The target was a glutaredoxin domain-containing protein from rosids.

Target sequence: MEKISNLLEDKPVVIFSRSSCCMSHTIKSLISGYGANPTVYELDEMSNGPEIERALVELGCKPTVPAVFIGQQLIGGANQLMSLQVRNQLASLLRRAGAIWI

Starting minibinder sequence: SISNLARRARRIAASYTRSSSFEDILKEILNLVISFSPGRAKELEEHYYEFAEGVKYFKEEMEEEGEDEERDFKTTKAMISSFADFLVEFVAQ

The two are predicted to dock like this:
């Protein structure tokens, strides 16, 4: 948890991903379309990627990627993010987290 | 060439309309990219299946929440465009 907290520090939106994950690319693009600038950690390109992955599993992330944090709160994976989009709640969540201004 | 592939994939994605099957459009993109890189067909098919399931989840949630046709269309179109870009980049590496 402490290692995840360090990676989230001062980042309104964080996405943990692998470079081979197509849906993570879509989630990044959707969030960017609202004007946010998500921070993406590609775990397959990081030496401590396996350690971060274990921490995500302990938080209940299955599958472990994509894992989306907004305002330092775990939103979940692709399904949870899409549920926010369905309910038209994603923009307001991003705004409350300081990820977008309008 | 890879830039020609990207343009063709984007054209297929842009052809999505409110009367289109998103699965048919995704399959057209898949088949185009496989024709460019046939040795990677299995990996590309796995991406297609995972992605199509994500779009299905979104569509089912839209039906349950009381549909907003415009948000459904715009989000689906964005997802298809993202799929096209990803697959082209996947075979470019």
């Amino acid at each position: 948890m402490e290692k995840i907290s360090n990676l989230l520090e001062d980042k309104p939106v964080v996405i943990f991903s692998r470079s081979s994950c197509c849906m993570s690319h879509t989630i990044k693009s959707l969030i960017s379309g609202y004007g946010a600038n998500p921070t993406v950690y590609e775990l397959d390109e990081m030496s401590n990627g396996p350690e971060i992955e274990r921490a995500l599993v302990e938080l209940g992330c299955k599958p472990t990627v994509p894992a989306v944090f907004i305002g330092q709160q775990l939103i979940g994976g692709a399904n949870q993010l899409m549920s926010l989009q369905v309910r038209n709640q994603l923009a307001s969540l991003l705004r409350r987290a300081g990820a977008i201004w309008i | 060439s890879i830039s020609n592939l990207a343009r063709r994939a984007r054209r297929i994605a842009a052809s999505y309309t409110r009367s289109s099957s998103f699965e048919d459009i995704l399959k057209e993109i898949l088949n185009l990219v496989i024709s460019f890189s046939p040795g990677r067909a299995k990996e590309l098919e796995e991406h297609y299946y995972e992605f199509a399931e994500g779009v299905k989840y979104f569509k089912e949630e839209m039906e349950e929440e009381g549909e907003d046709e415009e948000r459904d269309f715009k989000t689906t179109k964005a997802m298809i465009s993202s799929f096209a870009d990803f697959l082209v980049e996947f075979v470019a590496q």

Every structure and binding effect described here was predicted by computation, not measured.

The replacement p.Glu89Lys was expected to improve binding. On the binder's fourth helix, Glu89 had made no lasting contact, and the lysine only grazed target His25. Elsewhere, binder Tyr57 gained contact with target Met82, while binder Ser82 lost its hydrogen bond to His25. These small shifts did not clearly explain the gain, but the variant became the working design.

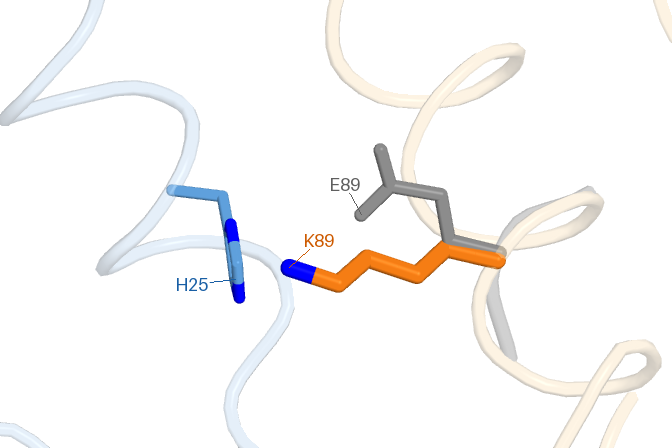
The p.Glu89Lys site and target His25, with the old side chain in gray, the new one in orange and the target in blue. Throughout, dashed lines are the polar contacts of just the one model drawn; a bond that most other predictions lack is treated as absent in the text.

The p.Phe86Leu variant was predicted to bind far less strongly than the working design and was dropped. Phe86, on the binder's fourth helix, had rested against target Ser20, Cys21, Cys22 and His25. With leucine, the binder could not be placed reliably, suggesting that this patch needed the broad face of a ring.

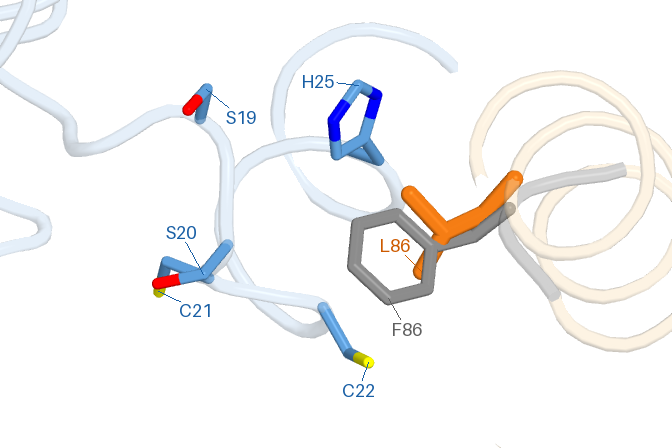
The p.Phe86Leu site with target Ser19, Ser20, Cys21, Cys22 and His25.

Following p.Thr75Trp, the modelled complex was far less stable, so threonine stayed. From the fourth helix, binder Thr75 had formed a hydrogen bond to target Gln85. The variant had no dependable binding arrangement, perhaps because tryptophan removed the hydroxyl and forced a large ring into a small space.

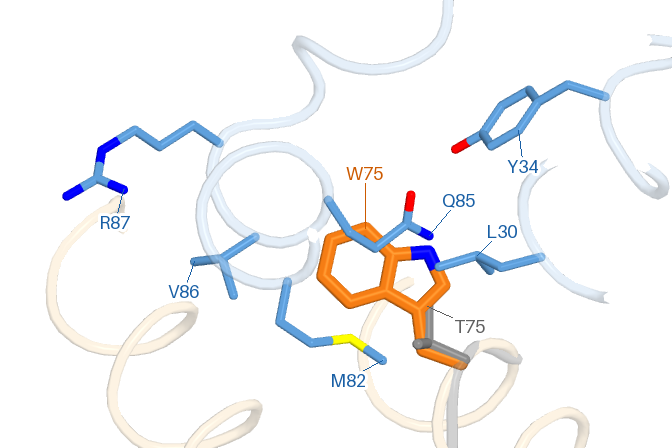
The p.Thr75Trp variant laid onto the earlier design's pose, near target Leu30, Tyr34, Met82, Gln85 and Val86.

With p.Ser82Gln in place, the binder was predicted to fall far short of the working design. Its Ser82, also on the fourth helix, had sat against target Thr26 and hydrogen-bonded to it. Glutamine can form such bonds too, but it may have been too long for so close an approach, and no convincing complex emerged.

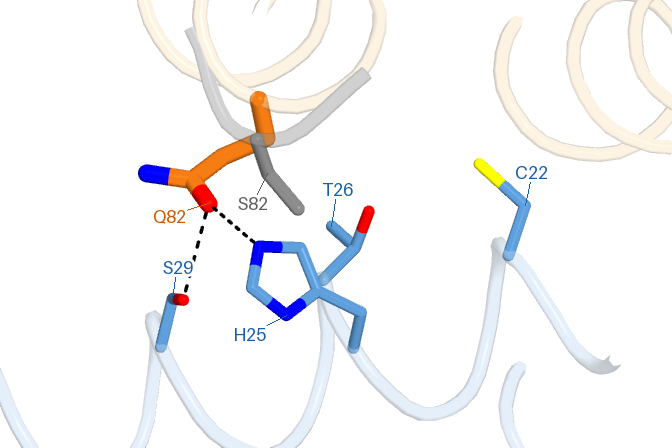
The p.Ser82Gln site with target Cys22, His25, Thr26 and Ser29.

The complex between the target and the p.Tyr57Glu variant was computed to be less tight than the working design's. On the third helix, binder Tyr57 had lain against target Asn79 and Met82 and hydrogen-bonded to Ser83. Glutamate only brushed Asn79, and the contacts around target Val86 were reshuffled. The smaller, charged side chain probably covered this surface poorly, and tyrosine was retained.

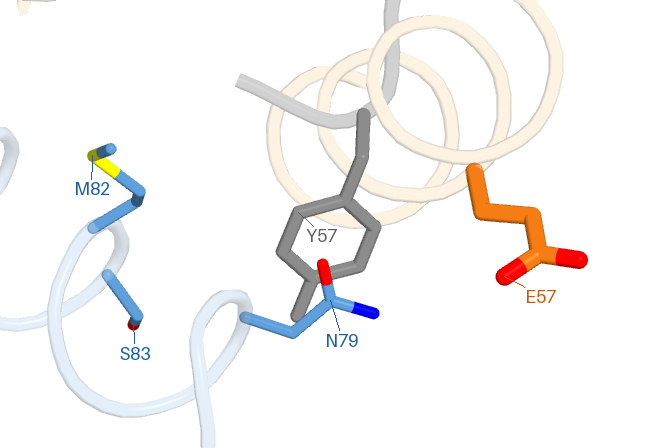
The p.Tyr57Glu site with target Asn79, Met82 and Ser83.

The replacement p.Met79Leu was expected to weaken binding sharply and was set aside. Binder Met79 had reached from the fourth helix to target Met23, Thr26 and Met82. Leucine is similarly hydrophobic, yet it left the binder without a reliable placement. Its shorter, branched shape may have been unable to follow the path of the flexible methionine.

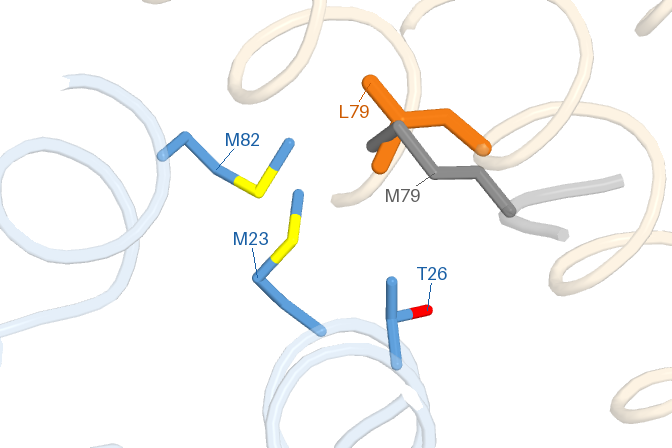
The p.Met79Leu site with target Met23, Thr26 and Met82.

The p.Met62Val/p.Ser82His variant probably bound far less strongly, according to the prediction, and was not kept. Binder Met62, on the third helix, had touched target Val86, while binder Ser82 had bonded to target Thr26. No trustworthy arrangement was found for the variant. Valine's shorter reach, histidine's bulk or both could have been responsible.

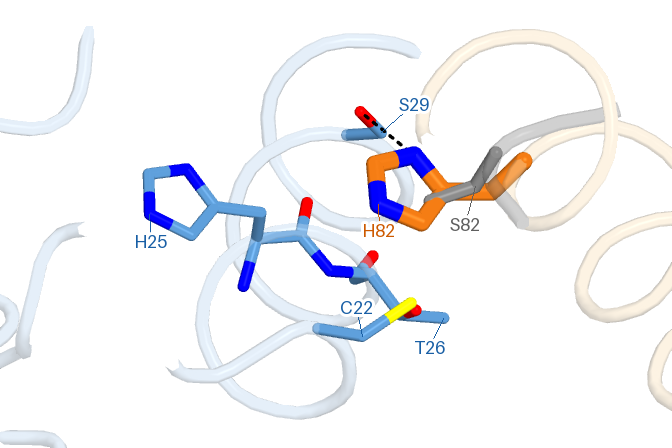
The p.Ser82His site with target Cys22, His25, Thr26 and Ser29.

Following p.Met62His, the predicted complex was much less stable, and methionine remained. A rigid, polar ring took the place of the flexible binder side chain that had leaned on target Val86, and the binder's position became uncertain. Histidine was plausibly a poor partner for the nonpolar valine.

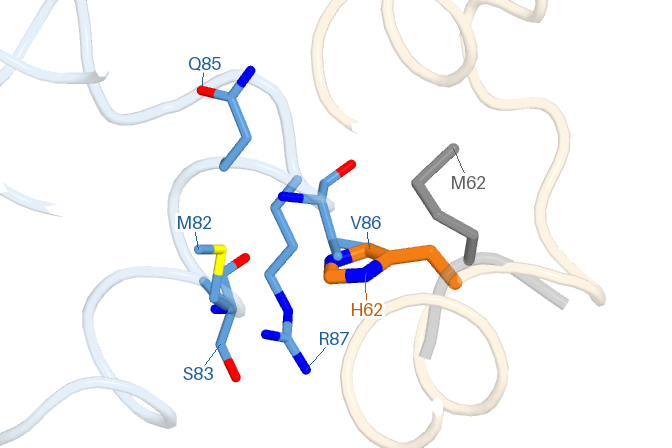
The p.Met62His variant laid onto the earlier design's pose, near target Met82, Ser83, Gln85, Val86 and Arg87.

With p.Phe51Tyr in place, the binder was predicted to outperform the working design, and the replacement was carried forward. On the third helix, binder Phe51 had covered target Cys22, Met23 and Thr26. Tyrosine preserved all of those contacts and added a hydrogen bond to Thr26. The gain likely came from giving that threonine a polar partner without sacrificing the ring.

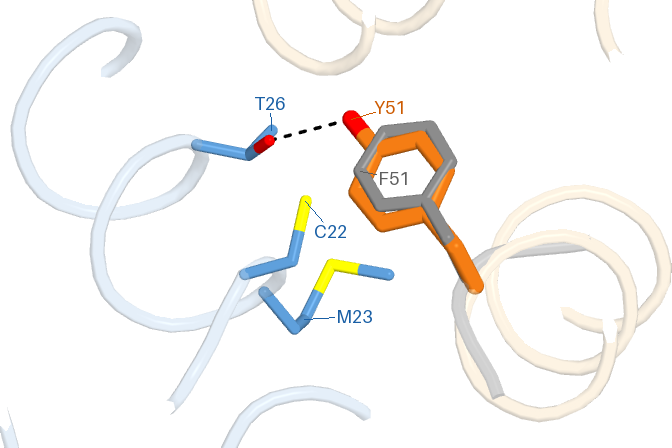
The p.Phe51Tyr site with target Cys22, Met23 and Thr26.

The complex with the p.Tyr51Phe/p.Phe83Ile variant was modelled as far weaker than the working design's, with no well-defined arrangement, so neither replacement was kept. The first removed the hydroxyl that bonded to target Thr26. The second removed a fourth-helix ring that had only skimmed target Cys22. Since earlier designs had docked with Phe51, suspicion fell on the loss of Phe83, which may have supported the binder's own structure, but that replacement was not tested alone.

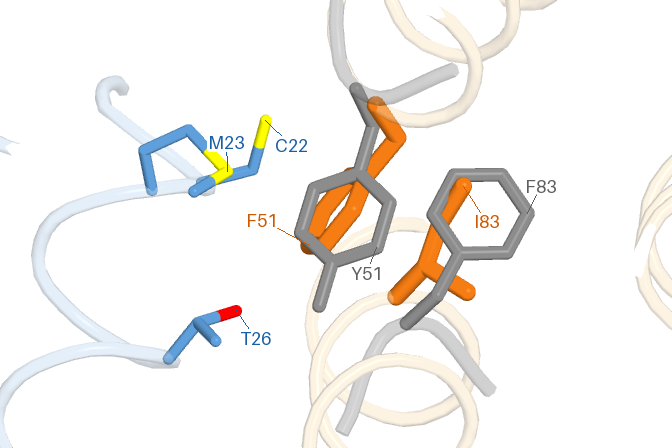
The p.Tyr51Phe/p.Phe83Ile sites with target Cys22, Met23 and Thr26.

The replacement p.Met79Phe was expected to weaken binding greatly and was discarded. Where the binder's methionine had fitted among target Met23, Thr26 and Met82, phenylalanine gave no credible complex. Together with the leucine result, this suggested that the site called for a slender, flexible chain and that hydrophobicity alone was insufficient.

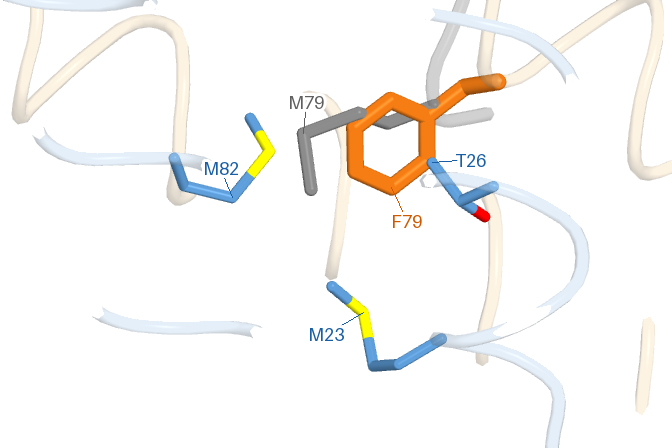
The p.Met79Phe site with target Met23, Thr26 and Met82.

The p.Phe58Leu variant was predicted to bind less strongly, so phenylalanine stayed. From the third helix, binder Phe58 had spanned target Met82 and Val86, whereas leucine met Asn79 and Met82. Binder Arg71 and Thr75 picked up contact with Val86, but Glu61 lost it, and Tyr57 lost its hold on target Met82 and Ser83. The smaller side chain seemed to let the interface settle less favorably.

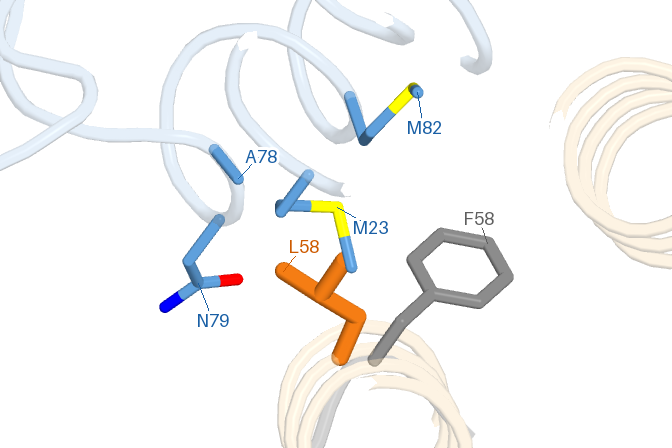
The p.Phe58Leu site, with the old binder laid onto the new pose, near target Met23, Ala78, Asn79 and Met82.

With p.Tyr57His/p.Arg71Thr in place, the binder roughly matched the working design in predicted binding and did not displace it. His57 gave up the tyrosine's contacts, apart from a faint touch on target Asn79. On the fourth helix, binder Arg71 had bonded to the backbone of target Gln85 and Val86 and contacted Asn88, while threonine simply rested on Val86. The contacts did not explain why these losses cost so little.

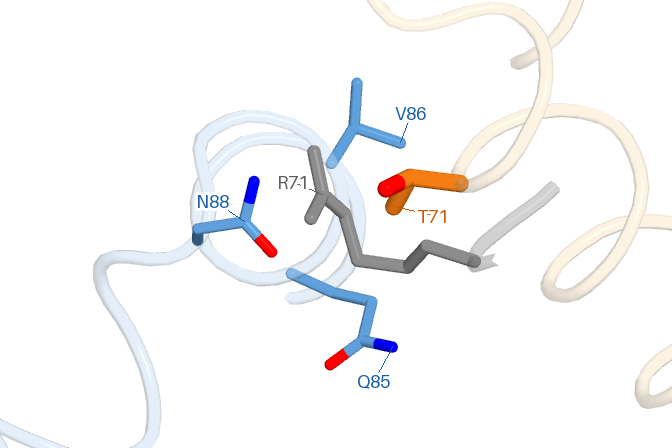
The p.Arg71Thr site with target Gln85, Val86 and Asn88.

The complex between the target and the p.Ala78Phe variant was computed to be far tighter, making this the new working design. Ala78, on the binder's fourth helix, had made no consistent contact, but phenylalanine reached target Thr26, Ser29 and Leu30. Binder Glu67 also gained contact with target Val86 and a salt bridge to Arg87, although binder Tyr51 and Tyr57 lost some interactions. The ring probably helped by burying a stretch of target helix that alanine was too short to cover.

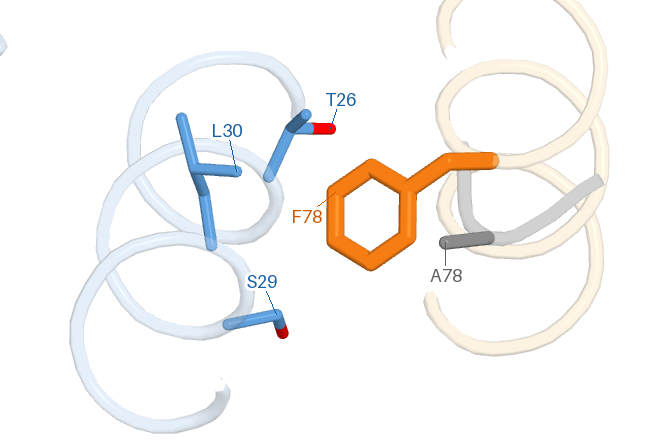
The p.Ala78Phe site with target Thr26, Ser29 and Leu30.

The pair p.Tyr51Glu/p.Arg71Met was expected to weaken binding severely and was rejected. Binder Tyr51 had pressed against target Cys22 and Met23 and bonded to Thr26, whereas glutamate scarcely reached the first two. Met71 kept the arginine's contact with target Val86 but not with Asn88. Trading a ring for a charge beside sulfur-containing side chains looked costly, though the two effects could not be separated.

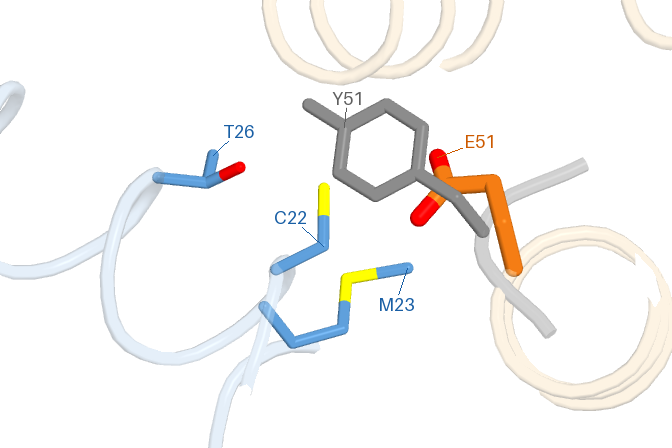
The p.Tyr51Glu site with target Cys22, Met23 and Thr26.

The p.Glu67Leu variant was predicted to bind about as strongly as the working design, which stayed unchanged. In a binder loop, Glu67 had touched target Val86 and formed a salt bridge with Arg87. Leucine kept only the Val86 contact. Either the salt bridge contributed little, as is common near solvent, or a greasier contact with the valine made up for it.

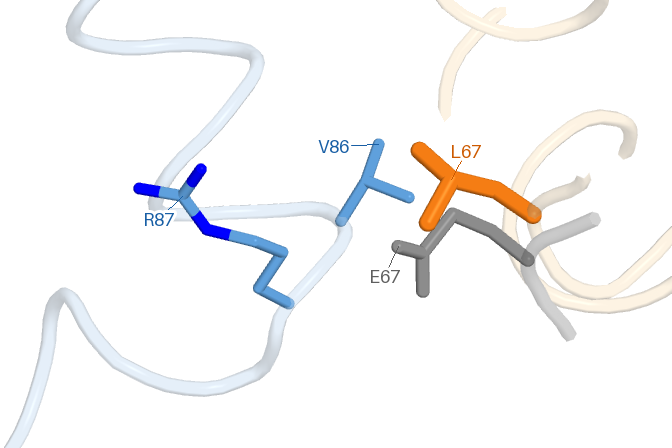
The p.Glu67Leu site with target Val86 and Arg87.

Following p.Glu65Lys/p.Asp72Val, the modelled complex was more stable, and both replacements were adopted. On the third helix, binder Glu65 had formed a salt bridge with target Arg87, and lysine put a like charge there instead. On the fourth, Asp72 had lacked a steady partner, while valine settled against target Val86. Binder Glu61 also gained a hydrogen bond to target Asn79, and binder Thr75 met target Met82. The new contacts may have outweighed the repulsion, but neither replacement was tested alone.

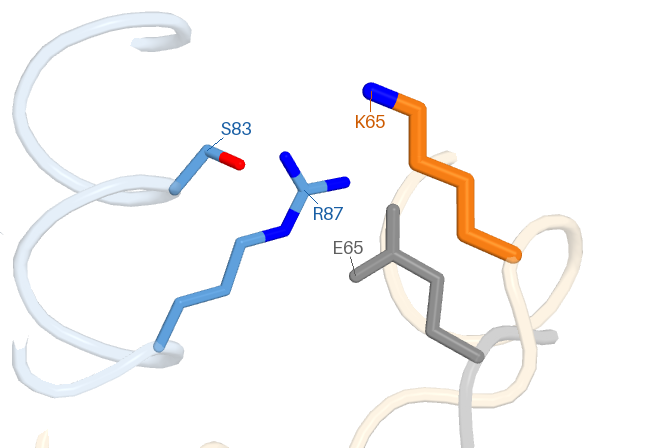
The p.Glu65Lys site with target Ser83 and Arg87.

That variant was the best overall. It carried p.Phe51Tyr/p.Glu65Lys/p.Asp72Val/p.Ala78Phe/p.Glu89Lys, had a confidently modelled interface and was predicted to bind far better than the starting design.

Final sequence: SISNLARRARRIAASYTRSSSFEDILKEILNLVISFSPGRAKELEEHYYEYAEGVKYFKEEMEEKGEDEERVFKTTKFMISSFADFLVKFVAQ

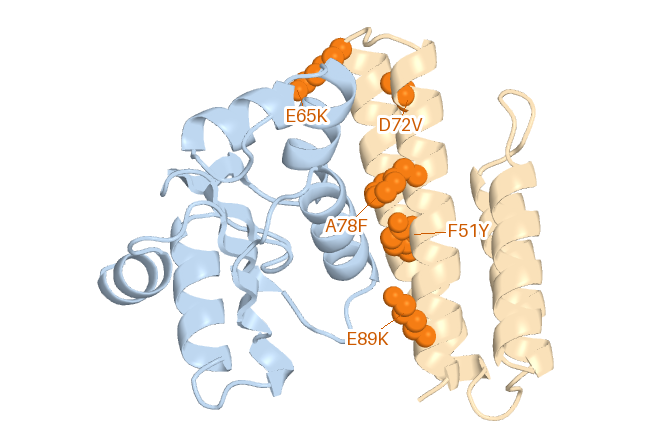
The whole final complex, with the target in pale blue, the binder in pale orange and side chains that differ from the start as orange spheres.

The predictions favored a binder whose third and fourth helices covered two patches of the target. The patch from Cys21 to Leu30 suited aromatic binder residues: Phe86 over target Cys21, Cys22 and His25, Tyr51 with its hydrogen bond to Thr26, and Phe78, which gave the largest gain, reaching Ser29 and Leu30. Among these rings, the binder did best with a small, hydrogen-bonding Ser82 and a flexible Met79.

The target patch from Asn79 to Arg87 suited binder rings at 57 and 58, methionine at 62 and a compact threonine at 75, with Val72 joining the largely nonpolar cover around target Val86. Salt bridges to target Arg87 appeared dispensable. The predictions argued against bulky side chains at binder positions 75 and 82, branched or aromatic ones at 79, histidine at 62, and trading the interface rings for leucine or glutamate.